Scientist: Which surface does this 74-residue minibinder cover on its target, a ferric uptake regulator family protein from Pedobacter?

Target sequence: MEAKHGISRISRVILQYMEENGDGLDAETLWLELRKHGHRMCVCSVYINLKKLEKMKRLQKTQTADRKYVFALNK

Starting binder: GNANEKASDGELAKAIAEARRFLKNNVSLLKKGEDDKFDKKFDAILDKYKLSEAQRYIINKIMLPVAKEIVANQ

Backbone model:
């Protein structure tokens, strides 16, 4: 089975970041971390790709603390 | 020099208004998965203003709820 195929560049950046640096981030926090690592993308693109990855079951969305949603890699 | 100037409140308000219009008019790019094109156009809009990094952050924060509403209406 091929290691990867058929996902957007931004989704690949998100997955790679989480694999290398940790997951369980909300969209805004992830956006800021990506900027710190030189990835210049708007928060809207990050959020849309997080939702795409959740729909593809590459990520899971959970609610932590009061009313905050975070995204983590599916095991 | 003065390379780290920030936009006046009036300039920031103009940038916010233009960014809101841009999102509303270009949501189809995000829905089609043309994220790089969306981001390039968005950055070009913001680059017209002398925004500090804090001001760019404010604009992105304002746009996040709009993106969430778009997804919720699918």

Colleague: It covers the target helix running through Val43, Cys44, Tyr47 and Ile48, the preceding loop, and a neighbouring helix bearing Glu28 and Trp31. All structures and outcomes here are computed, not measured.

Scientist: Does the first candidate, D39F, make a stronger binder, a weaker one, or no change?

Colleague: A far weaker one, by prediction. In binder helix 2, Asp39 rests against target Met41 and hydrogen-bonds to Ser45 and the Cys42 backbone. Phenylalanine cannot form those bonds, but no reliable pose emerges to confirm that explanation. The starting design remains the current lead.

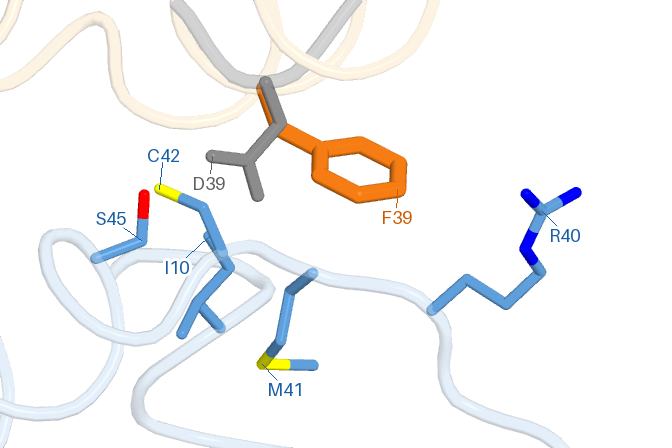
D39F is shown with the old side chain gray, the new one orange, and target Ile10, Arg40, Met41, Cys42 and Ser45 blue. The close-ups each come from a single predicted structure, whose polar contacts are dashed; the discussion ignores those that don't recur across predictions.

Scientist: Would you expect K31Q to loosen the binder's hold?

Colleague: No, the modelled hold tightens, and this becomes the current lead. Lys31, in binder helix 1, has no steady partner, while glutamine grazes target Ile48 and Lys52. Elsewhere, binder Glu53 pairs with target Arg40, and target Glu28 trades a hydrogen bond from binder Tyr57 for packing with Leu64. The benefit may be indirect.

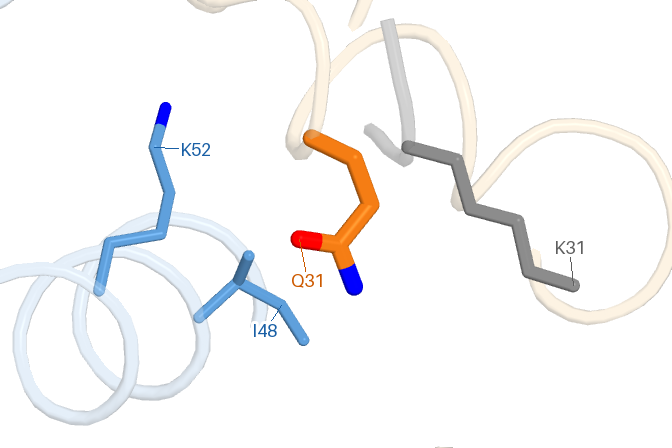
K31Q is shown with target Ile48 and Lys52.

Scientist: Does K32R help or hurt?

Colleague: Neither, in the prediction, so the swap is dropped. Both side chains are positive and only brush target Lys52, which probably leaves little to change.

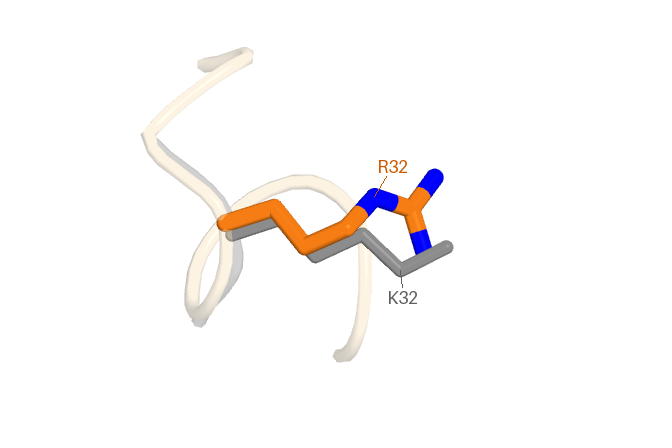
K32R has no target residue near enough to draw.

Scientist: How does D36L affect the thermodynamic favourability of binding?

Colleague: Predicted favourability goes down. Binder Asp36 forms a salt bridge with target Arg9, whereas uncharged leucine finds no lasting contact. Losing that pairing is the likely cost, and aspartate stays.

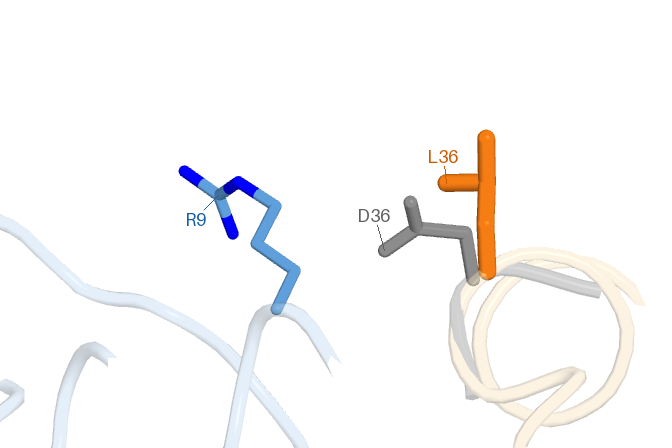
D36L is shown with target Arg9.

Scientist: Where does D39F/K61M fall: stronger, weaker or unchanged?

Colleague: Stronger, as computed, and both swaps enter the current lead. Binder Phe39 gives up the hydrogen bond to target Ser45 and lies against Arg40 and Met41, while binder Asp35 takes over bonding to that serine. In helix 3, Met61 loses lysine's salt bridge to target Glu28 but still touches it and reaches Trp31 and Val43, a plausible home for a flexible, greasy chain. D39F alone fares badly on the starting design, so context seems to matter, but no candidate isolates K61M.

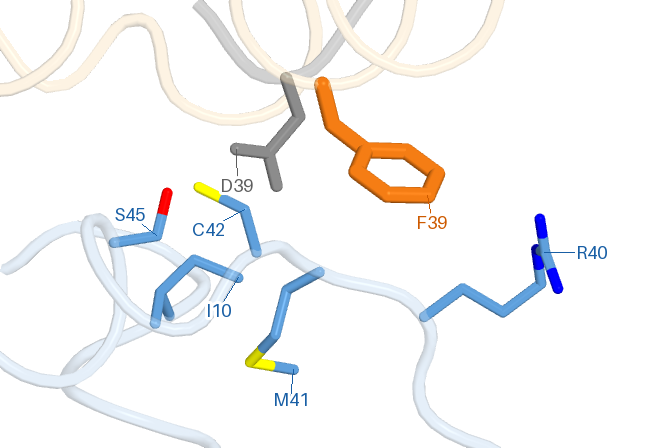
D39F is shown among target Ile10, Arg40, Met41, Cys42 and Ser45.

Scientist: Should L30H loosen the hold?

Colleague: Yes, it is predicted to loosen, so leucine stays. Binder Leu30 nestles against target Cys44, Ser45 and Ile48. Histidine leaves Cys44 and hydrogen-bonds to Ser45, while binder Asp35 loses its own bond there. It apparently sacrifices nonpolar packing just to exchange bonding partners.

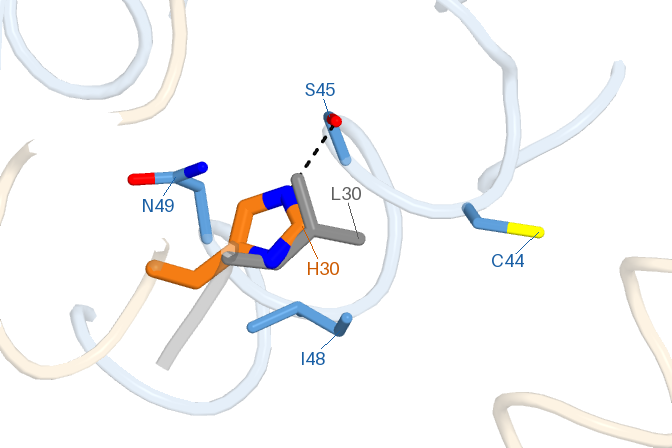
L30H is shown with target Cys44, Ser45, Ile48 and Asn49.

Scientist: Is going back with Q31K helpful or harmful?

Colleague: Harmful to computed binding, so glutamine stays. Either residue hydrogen-bonds through its backbone to target Lys52, so the contacts don't explain the difference. Repulsion between the lysines is one possibility.

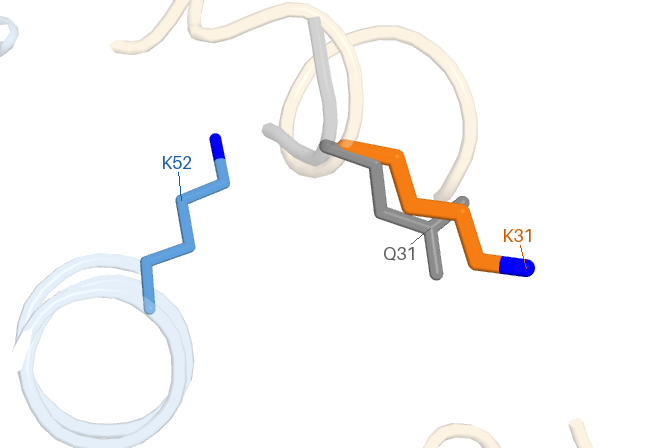
Q31K is shown with target Lys52.

Scientist: What happens to binding favourability with L23G/K68R?

Colleague: It falls sharply in the prediction, and neither swap is kept. In the current lead, Leu23 touches target Cys44 and Lys68 lies against target Tyr47; the candidate cannot be placed with confidence. Glycine removes a packing side chain and may destabilise helix 1, but either swap could be responsible.

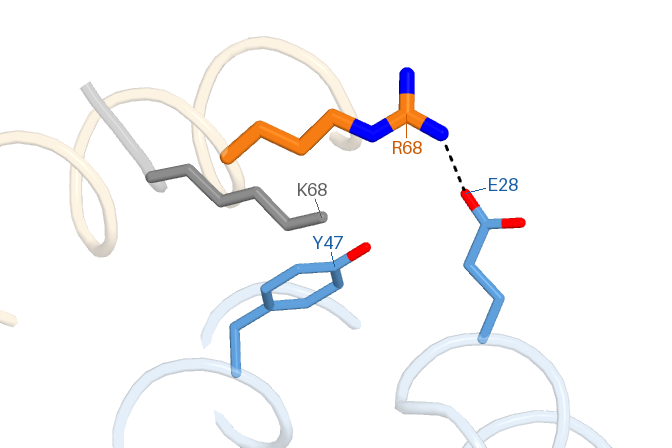
K68R is shown with target Glu28 and Tyr47.

Scientist: Would you class M61V as stronger, weaker or unchanged?

Colleague: Weaker, as modelled, so methionine stays. Valine keeps contact with target Glu28 but loses Trp31 and Val43. Hydrophobicity alone seems insufficient without the length to reach that patch.

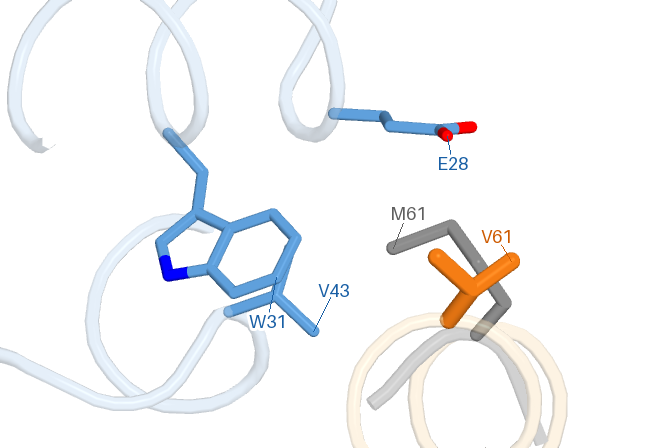
M61V is shown with target Glu28, Trp31 and Val43.

Scientist: Does Q31G loosen the grip?

Colleague: Yes, the expected grip loosens, and the swap is dropped. Glycine only skims target Ser8, Ile48, Asn49 and Lys52, and binder positions 30 and 31 both lose their backbone hydrogen bonds to that lysine. Added flexibility may unsettle this part of helix 1.

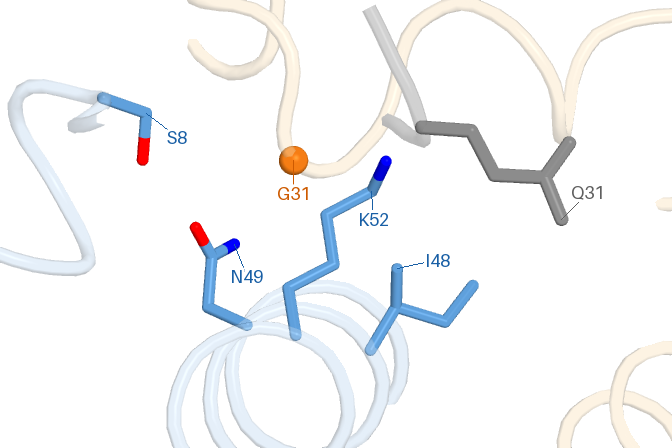
Q31G is shown with target Ser8, Ile48, Asn49 and Lys52, the old binder laid onto the new pose.

Scientist: Does E53I/K68H help or hurt?

Colleague: It hurts predicted binding, so the current lead stands. Isoleucine loses binder Glu53's salt bridge to target Arg35, while histidine, like lysine, sits against target Tyr47. Binder Leu30 also slips off target Cys44. This candidate cannot separate the swaps' effects.

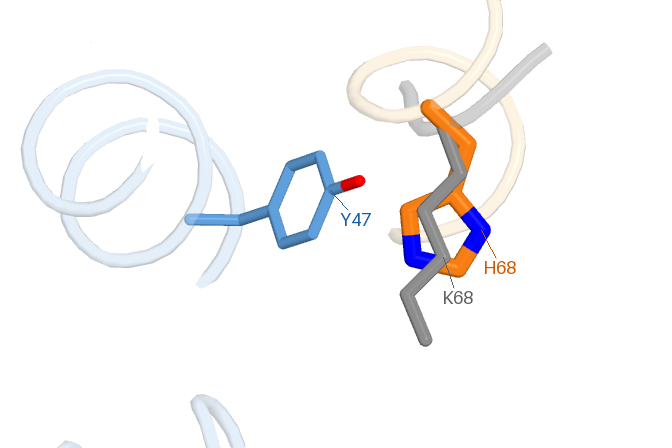
K68H is shown with target Tyr47.

Scientist: How does favourability respond to E53A alone?

Colleague: Computed favourability is essentially unaffected, and glutamate stays. Alanine also loses the bridge to target Arg35, so that pairing looks dispensable. The previous setback more likely comes from histidine, or from isoleucine itself.

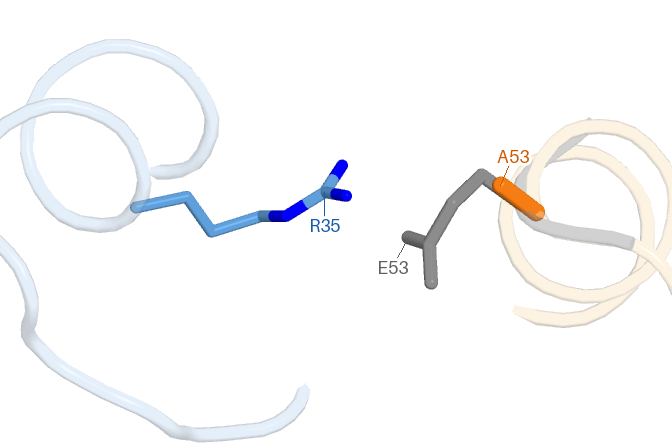
E53A is shown with target Arg35.

Scientist: Is F39Q/Y57N stronger, weaker or no different?

Colleague: About the same by prediction, and it isn't adopted. Binder Gln39 keeps target Met41 and exchanges packing with Arg40 for a hydrogen bond to the Cys42 backbone. Binder Asn57 bonds to target Arg35, giving up tyrosine's bond to Glu28 and its packing against Trp31 and Leu32. New polar contacts may offset the losses.

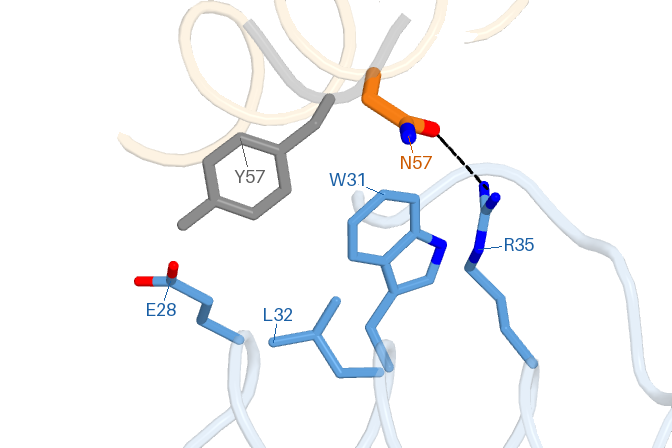
Y57N is shown with target Glu28, Trp31, Leu32 and Arg35.

Scientist: Would M61R loosen the hold?

Colleague: Yes, the modelled hold loosens, so methionine remains. Arginine restores a salt bridge to target Glu28 and touches Trp31, but misses Val43. As with valine, binder Asn60 also stops packing against target Val43, suggesting that covering this spot matters more than pairing charges.

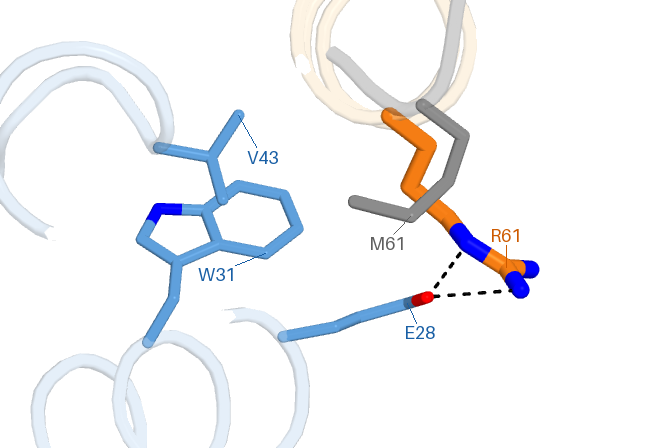
M61R is shown with target Glu28, Trp31 and Val43.

Scientist: And Q31E, does it help or hurt?

Colleague: It hurts predicted binding badly and is discarded. Despite its opposite charge, glutamate hardly reaches target Lys52, and glutamine's backbone hydrogen bond is gone. Binder Asp43 also loses its salt bridge to target Arg40. The contacts don't fully explain so large a drop.

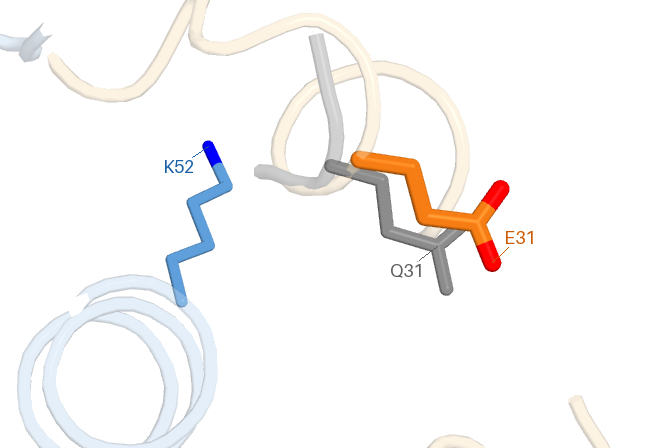
Q31E is shown with target Lys52.

Scientist: What does M63L do to the favourability of binding?

Colleague: It goes up in the prediction, making this the current lead. Both side chains, on binder helix 3, press against target Cys44, so the contacts give no clear reason. The less flexible leucine may lose less freedom on binding.

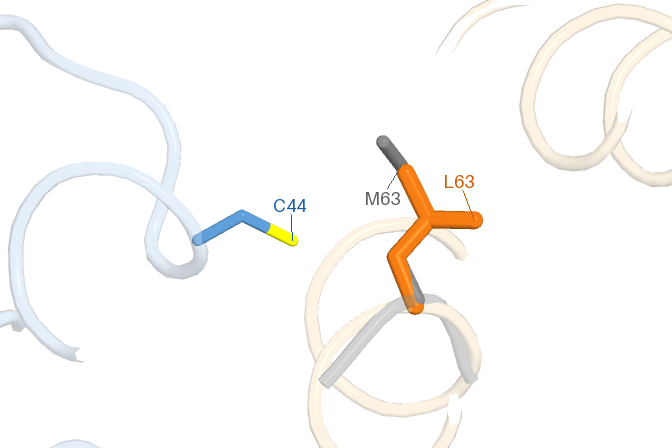
M63L is shown with target Cys44.

Scientist: Which bin takes Y57I: stronger, weaker or no change?

Colleague: No real change in expected binding, so tyrosine stays. Isoleucine still meets target Trp31 but loses Leu32 and the hydrogen bond to Glu28, suggesting those contacts add little.

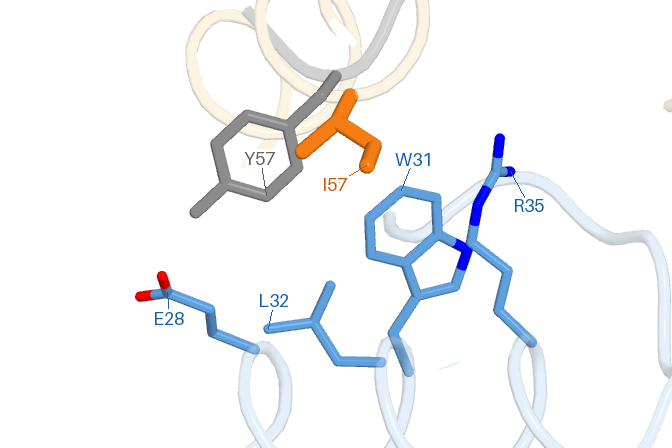
Y57I is shown with target Glu28, Trp31, Leu32 and Arg35.

Scientist: Which design comes out best overall?

Colleague: The one carrying K31Q/D39F/K61M/M63L. It is predicted to bind far better than the start, with a confidently modelled interface.

Final binder: GNANEKASDGELAKAIAEARRFLKNNVSLLQKGEDDKFFKKFDAILDKYKLSEAQRYIINMILLPVAKEIVANQ

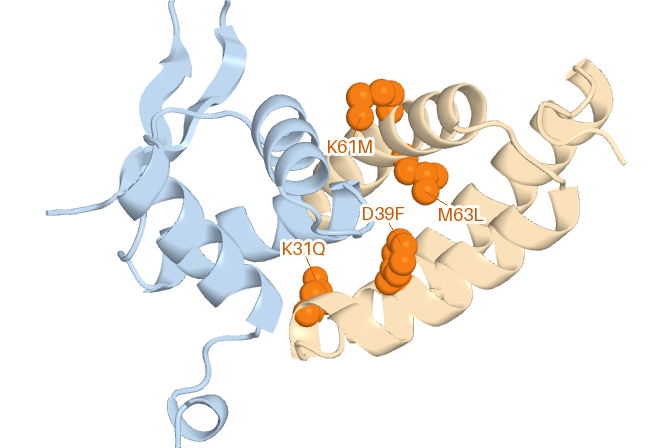
The whole final complex shows the target in pale blue, the binder in pale orange, and side chains that differ from the start as orange spheres.

Scientist: So what does this target want from a binder?

Colleague: The predictions favour nonpolar cover around target Val43 and Cys44, with leucines at binder positions 30 and 63 and a long, uncharged methionine at 61 that also reaches target Trp31. Binder Phe39 suits the target loop in the company of Gln31 and Met61, though not as a lone swap. Among polar residues, they favour neutral glutamine at 31, beside target Lys52, and aspartate at 36, facing target Arg9. Binder positions 32, 53 and 57 look more tolerant.

They argue against charge or glycine at 31, histidine at 30, leucine at 36, and valine or arginine at 61. L23G/K68R and E53I/K68H are also disfavoured, although the blame within each pair remains uncertain.